Side-chain swaps in a nanobody against a Pseudomonas DUF3592 protein

The target is a DUF3592 domain-containing protein from Pseudomonas: MKIGTFIKVGAWTAALFFGVKEILTLQSWTETSATVTTISYSRHSDSKRLGGGYYTVFIDVAYEVNGTRYTDRSSTDISLASLQTYLKLYKPGTRMKLKYDPKEPWESEVITPGWRG

The starting nanobody, numbered sequentially along its chain, is: EVQLVESGGGVVQPGRSLRLSCAASGFSLSDSDMHWVRQAPGKGLEWIGNIDPDGDTLYNPSLKSLVTISRDDSTNTLYLQMNSLRAEDTAIYYCARYGFDETEDEGILYIVSWGKGTLVTVSS

A model of the two together, with the target as the first chain:
Amino acid sequence: MKIGTFIKVGAWTAALFFGVKEILTLQSWTETSATVTTISYSRHSDSKRLGGGYYTVFIDVAYEVNGTRYTDRSSTDISLASLQTYLKLYKPGTRMKLKYDPKEPWESEVITPGWRG
Amino acid sequence: EVQLVESGGGVVQPGRSLRLSCAASGFSLSDSDMHWVRQAPGKGLEWIGNIDPDGDTLYNPSLKSLVTISRDDSTNTLYLQMNSLRAEDTAIYYCARYGFDETEDEGILYIVSWGKGTLVTVSS
Repeated sequence: MKIGTFIKVGAWTAALFFGVKEILTLQSWTETSATVTTISYSRHSDSKRLGGGYYTVFIDVAYEVNGTRYTDRSSTDISLASLQTYLKLYKPGTRMKLKYDPKEPWESEVITPGWRG
Repeated sequence: EVQLVESGGGVVQPGRSLRLSCAASGFSLSDSDMHWVRQAPGKGLEWIGNIDPDGDTLYNPSLKSLVTISRDDSTNTLYLQMNSLRAEDTAIYYCARYGFDETEDEGILYIVSWGKGTLVTVSS
């Protein structure tokens, strides 16, 4: 499973360790609201999926911490049939739940229920 | 030249209703995906809803019962009706033209242009 948008796991042990660290980090972070500024998608052929593919959907979000603007990019893979629903649910201007590191506010993660499935 | 000019903002008492207008020039609203967004003081942008070229609307679920978007194609004017206004509805309200660039396998939805906004202050 993805832990953030950039993590690929190739080994079971590494995935388990990294997932525990990510959970503990997020528990210490501060929750806020972020706004979608852009939504985009790419279709991929993936031999692991019946039906011949999936979309990866990306959102860019913006949030403020103590008057300073920060941005983040989050992604998720969805079935081909889900694209139109995602484009309607996560249009630019949509509010998302986000946690950020209060010591390094540029470090963040979108945590909106349903965003990742 | 494309222009979006919002109007109808002002000071309004809580519980009242207000209709905002967005006059568009340089393009046809009936060919465009038009949105209302707002920004409260010290906050990020919040999406209110849209009306697409076919006239279908979609709204932010948290605002759905309070707002209605409509359009008059003969005057090329977009409207936002807001009801039961609350202090947290104080914001600058913008109309925005959204763009959707897609190919067979990729797409991106983004904001093409904005108006300068109209301020709504909900105050007793």

All structures and effects here come from comparing computed predictions, and none is measured.

Round 1 makes the swap Y98E in CDR3, and predicted engagement of the target drops sharply from that of the starting design, our initial reference. The binder's Tyr98 rests against target Pro92 and hydrogen-bonds to its backbone, whereas the glutamate variant cannot be placed reliably on the target. Glutamate has neither a ring to cover the proline nor a hydroxyl to donate that bond, which probably accounts for the loss.

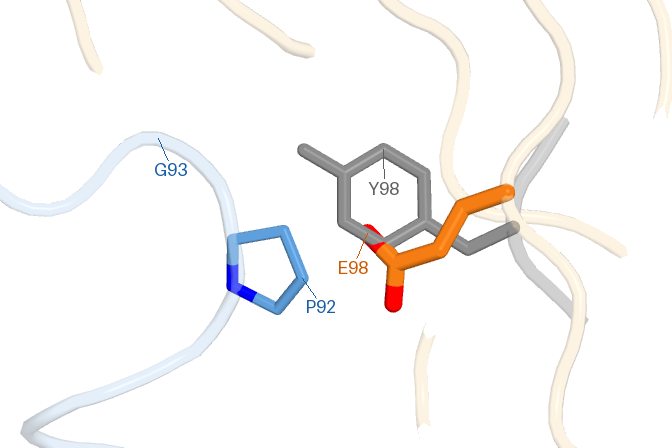
Y98E beside target Pro92 and Gly93, with the old side chain in gray, the new one in orange and target residues in blue. Throughout, dashed lines are the polar contacts of just the one model drawn; the discussion ignores those that don't recur across predictions.

Round 2 tries N50Q+D105S+E106Y, and affinity is estimated to be far below that of the reference. Asn50 in CDR2 has no steady target contact. In CDR3, Asp105 lies against target Arg43 and pairs with it backbone to backbone, while Glu106 leans on target Ser42. The variant has no dependable docking position, and the blame cannot be divided among the swaps.

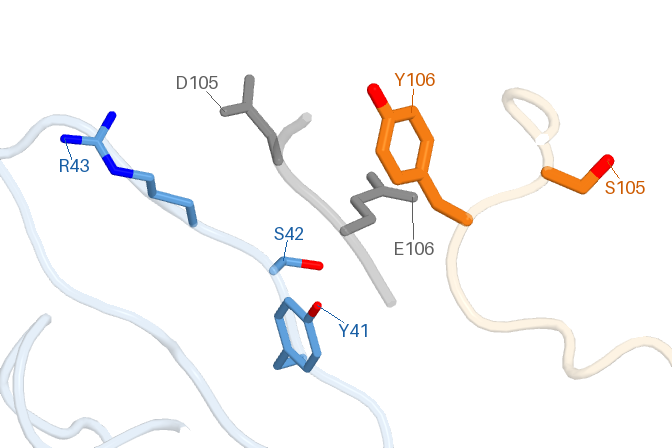
D105S+E106Y near target Tyr41, Ser42 and Arg43, with the variant overlaid on the reference pose.

Round 3 is H35D in CDR1, and predicted binding is weaker. His35 has no consistent contact with the target in this reference, yet aspartate leaves the binding mode uncertain. The contacts do not explain this.

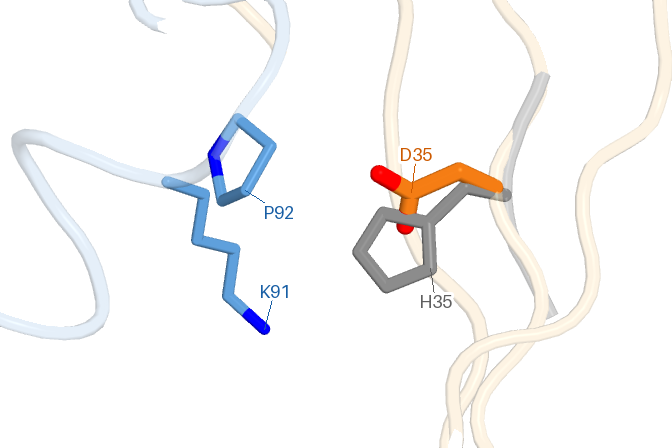
H35D near target Lys91 and Pro92, overlaid on the reference pose.

Round 4 combines E106Y+G107Y, and modelled engagement falls steeply. Binder Glu106 sits against target Ser42, and binder Gly107 shares a backbone hydrogen bond with target Tyr41. With the tyrosines, no convincing complex forms. Bulky rings may be hard to fit where the loop runs so close to a target strand, though neither swap is tested alone.

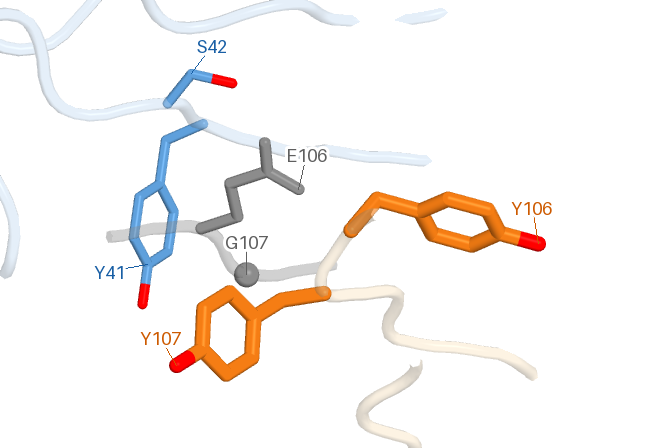
E106Y+G107Y by target Tyr41 and Ser42, overlaid on the reference pose.

Round 5 tests D105A, whose estimated affinity is much lower than the reference's. Asp105 touches target Arg43 and bonds to it through the backbone. Alanine could in principle keep that bond, yet the variant finds no settled position. The aspartate side chain therefore seems to matter, perhaps by shaping the loop or by putting negative charge near the arginine.

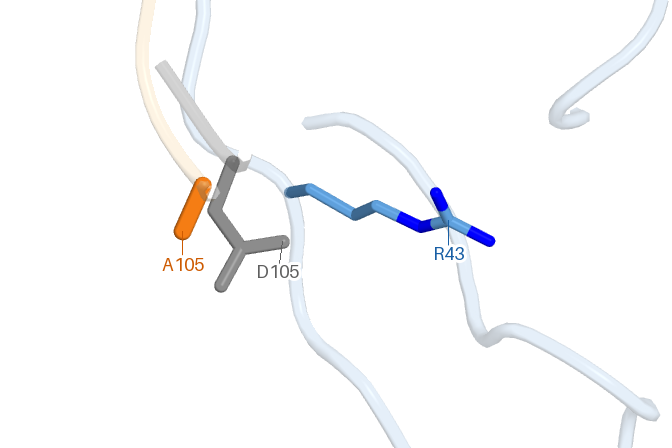
D105A next to target Arg43.

Round 6 brings in Y98I+E106G+I108S, and computed binding is far weaker. In the reference, Tyr98 meets target Pro92, Glu106 meets target Ser42, and Ile108 lies across target Thr38 and Ser40. The variant's placement is unreliable. All three side chains shrink, so lost packing and a looser CDR3 are plausible joint causes.

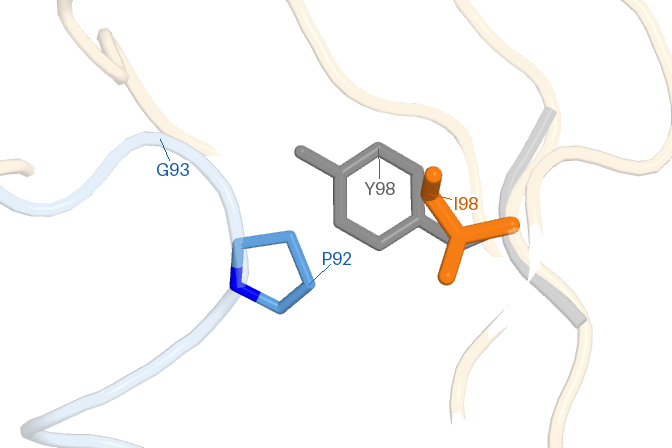
Y98I near target Pro92 and Gly93, overlaid on the reference pose.

Round 7 pairs L29I+D52E, and predicted engagement intensifies. Neither position 29 in CDR1 nor position 52 in CDR2 holds a steady target contact before or after, so direct contacts offer no explanation. These conservative swaps might adjust how the loops sit. Both are carried forward in the new reference.

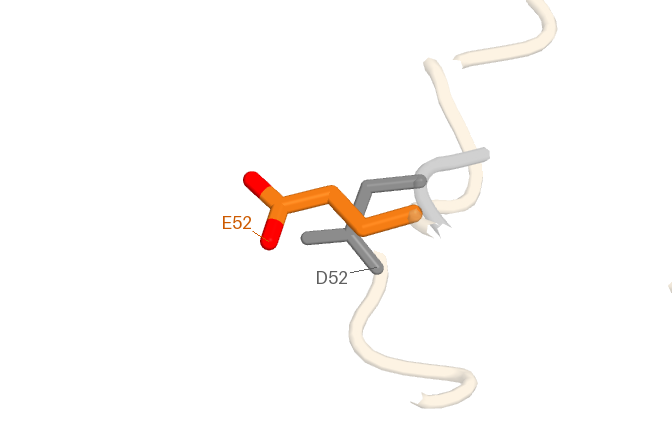
D52E, with no target residue close enough to be drawn.

Round 8 tries F100L in CDR3, and affinity is estimated to be lower than that of the reference. Phe100 presses against target Tyr41, while leucine only grazes it. Leucine is still hydrophobic, which suggests that this patch responds to the reach and flat face of the phenyl ring as well as to its greasiness.

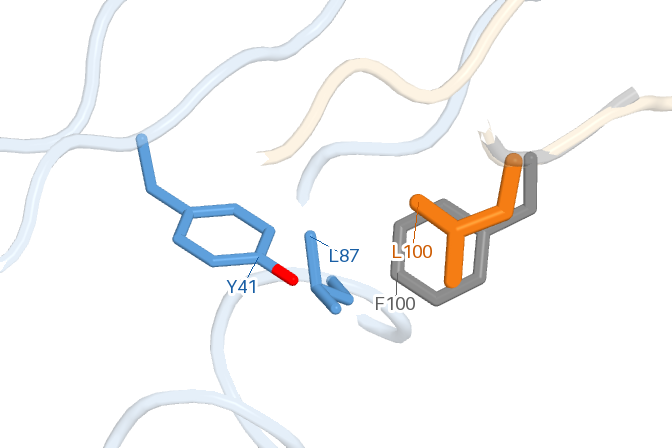
F100L with target Tyr41 and Leu87.

Round 9 is N50D+I111L, after which predicted binding is much weaker. In the current reference, Asn50 brushes target Lys91 and Ile111 in CDR3 rests on target Pro92. An acid near a lysine and a leucine for an isoleucine both look mild, but the variant does not dock convincingly. A partly buried charge or a changed fit at the proline could be responsible.

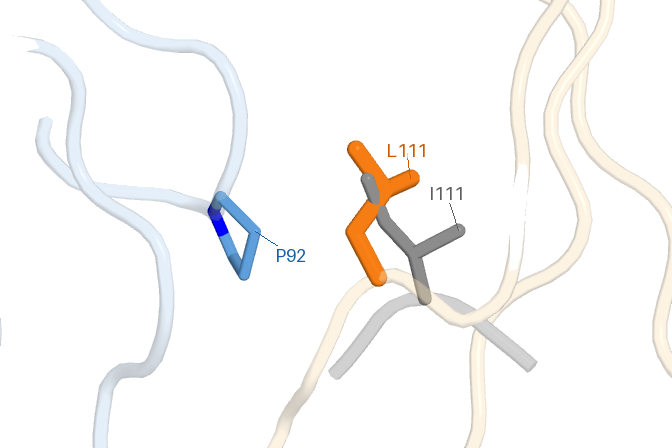
I111L beside target Pro92.

Round 10 makes H35E, and modelled engagement wanes markedly. In this reference His35 does lie against target Lys91, while the glutamate variant has no trustworthy placement. Both acids tried at position 35 have now fared worse than histidine. This position usually sits partly buried near the base of CDR3, so a carboxylate may cost more there than a nearby lysine can repay.

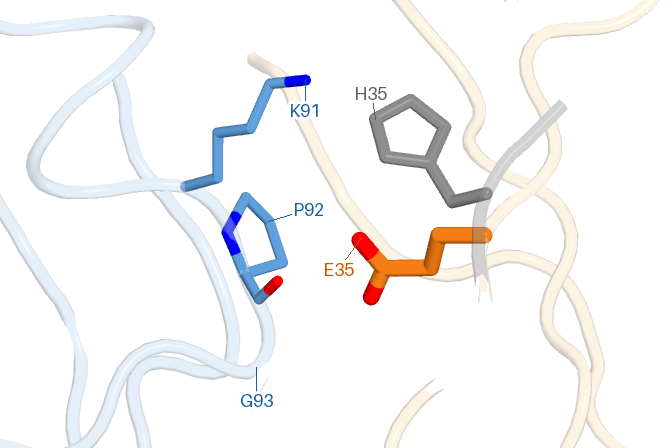
H35E with target Lys91, Pro92 and Gly93.

Round 11 tests F100I, and estimated affinity is far below the reference's. The packing of Phe100 against target Tyr41 gives way to a complex too uncertain to interpret. Isoleucine lacks the ring, as leucine does, but it also branches next to the backbone, which may constrain the loop and explain the larger penalty.

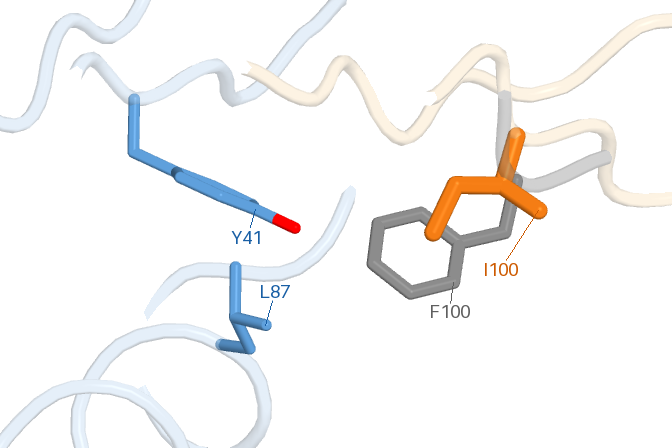
F100I with target Tyr41 and Leu87.

Round 12 tries E106S, and computed binding is about the same. Glu106 lies against target Ser42, whereas serine only skims target Tyr41 and Ser42. Elsewhere, binder Lys43 comes close to the similarly charged target Arg95. Glutamate's length and charge appear dispensable here, but with no clear gain the reference keeps Glu106.

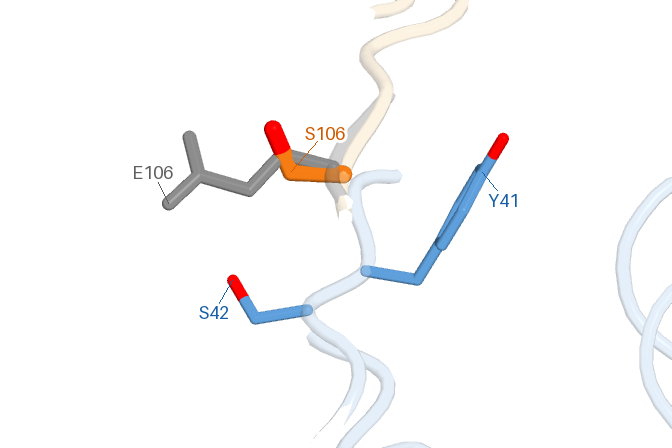
E106S by target Tyr41 and Ser42.

Round 13 combines F100V+D105L+G107Q, and predicted engagement declines heavily. The original Phe100 covers target Tyr41, while binder Asp105 and Gly107 make backbone bonds to target Arg43 and Tyr41, respectively. No well-defined complex emerges for the variant. That agrees with the single swaps at positions 100 and 105, though it leaves the effect of G107Q unknown.

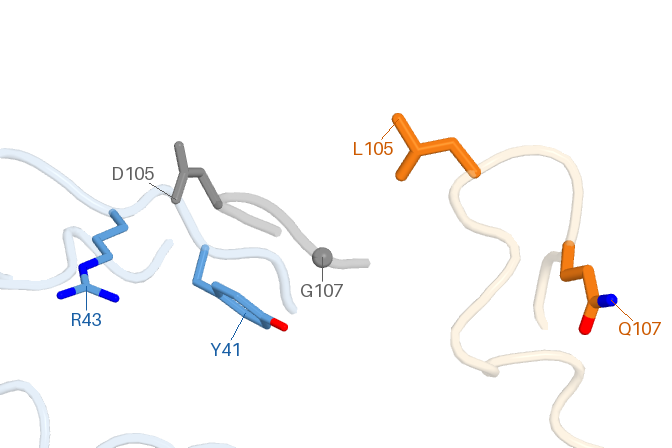
D105L+G107Q near target Tyr41 and Arg43, overlaid on the reference pose.

Round 14 brings in D105S+E106W+I111W, with affinity estimated to be much lower than that of the reference. The replaced residues meet target Arg43, Ser42 and Pro92, in that order, and the variant cannot be positioned with confidence. Losing the aspartate may be enough, although the tryptophans could also crowd the interface.

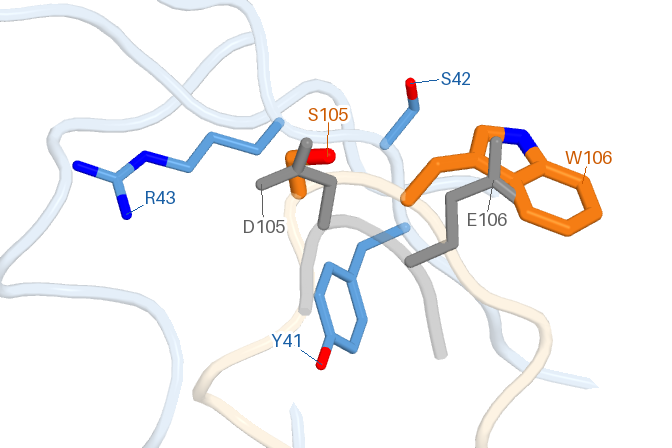
D105S+E106W with target Tyr41, Ser42 and Arg43.

Round 15 is L58D in CDR2, and predicted binding is stronger. Leu58 leans on target Lys88, while aspartate makes only glancing contact with target Lys88 and Lys91. Since packing decreases, the likely benefit is electrostatic: an acid can complement neighbouring lysines without a fixed salt bridge. L58D joins the reference.

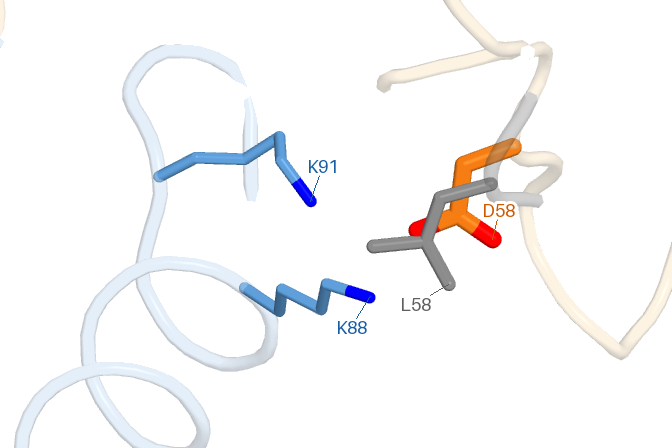
L58D near target Lys88 and Lys91.

Round 16 tries S32Y+G99K+V112E, and modelled engagement increases. Position 32 in CDR1 and positions 99 and 112 in CDR3 make no lasting target contact with either their old or their new side chains. An effect on loop conformation is possible, but the contacts do not establish one and no single swap can take the credit. All three pass into the reference.

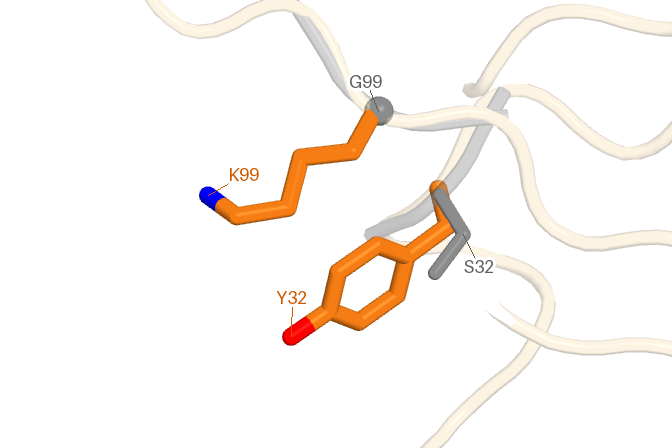
S32Y+G99K, with no target residue near enough to be drawn.

Round 17 makes F100W, and estimated affinity falls far below that of the reference. Here Phe100 reaches both Tyr41 on a target strand and Leu87 on a target helix. Tryptophan keeps the tyrosine contact but loses the leucine. Being aromatic is apparently not enough, and together with the leucine and isoleucine variants this points to a site that suits phenylalanine's particular size and shape.

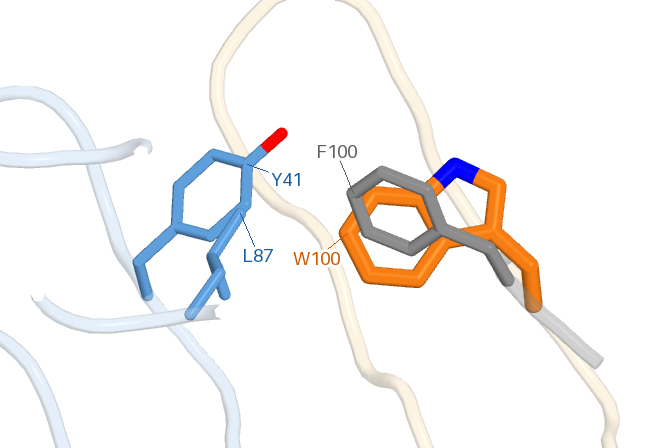
F100W with target Tyr41 and Leu87.

Round 18 pairs Y98R+D105E, and computed binding is much weaker. The reference has Tyr98 packed and hydrogen-bonded at target Pro92 and Asp105 paired with the backbone of target Arg43, while the variant has no reliable binding mode. Arginine may be a poor substitute for the ring, and glutamate may be too long despite keeping the charge, but the effects cannot be separated.

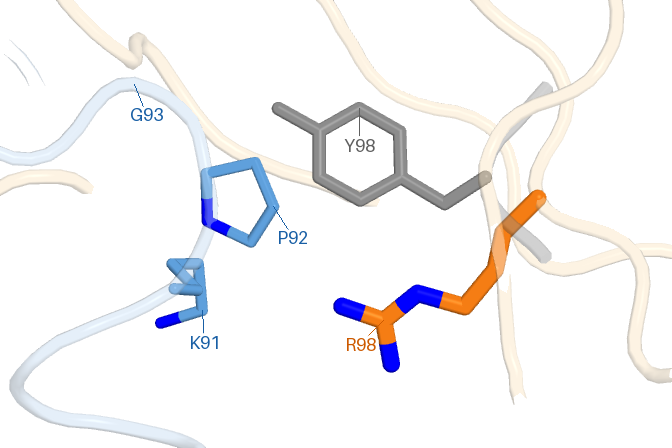
Y98R near target Lys91, Pro92 and Gly93, overlaid on the reference pose.

The best design overall is the reference from round 16, which carries L29I+S32Y+D52E+L58D+G99K+V112E. It is predicted to bind far better than the starting nanobody, and its interface is modelled with confidence.

Its sequence is: EVQLVESGGGVVQPGRSLRLSCAASGFSISDYDMHWVRQAPGKGLEWIGNIEPDGDTDYNPSLKSLVTISRDDSTNTLYLQMNSLRAEDTAIYYCARYKFDETEDEGILYIESWGKGTLVTVSS

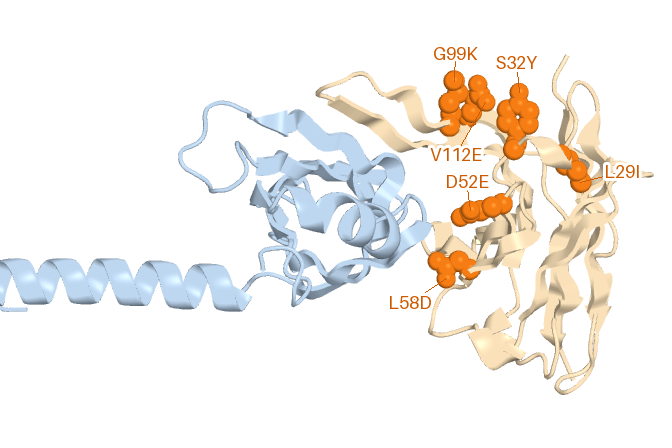
The whole final complex, with the target in pale blue, the binder in pale orange and the side chains that differ from the start as orange spheres.

For this target, the predictions favor a CDR3 that runs alongside a target strand, with binder Asp105, Gly107 and Leu109 making backbone hydrogen bonds to target Arg43, Tyr41 and Ile39. Binder Ile108 packs against target Ser40, Leu109 covers target Ile39 and Pro92, and binder Glu102 hydrogen-bonds to target Tyr41. The nanobody framework contributes too, although no swap probes it. Its Gly44 and Leu45 bond through their backbones to target Arg95 and Thr35, its Glu46 lies against target Arg95, and its Trp47 sits over target Lys91 and Gly93.

The side chains the predictions favor most clearly are tyrosine at binder position 98 for target Pro92, phenylalanine at 100 for target Tyr41 and Leu87, aspartate at 105 and histidine at 35. Aspartate is preferred to leucine at 58, near the target's lysines, and position 106 accepts serine as well as glutamate. Keeping binder Gly107, Ile108 and Ile111 is prudent, though they are changed only in combinations. The swaps retained from rounds 7 and 16 are best kept as sets, since their predicted benefit appears indirect.

The predictions argue against acids at binder positions 35 and 98, against aliphatic residues or a larger ring at 100, and against replacing several contacting CDR3 residues at once. A nearby target lysine is not in itself a reason to add an acid, since negative charge is expected to help at position 58 and to hurt at position 35.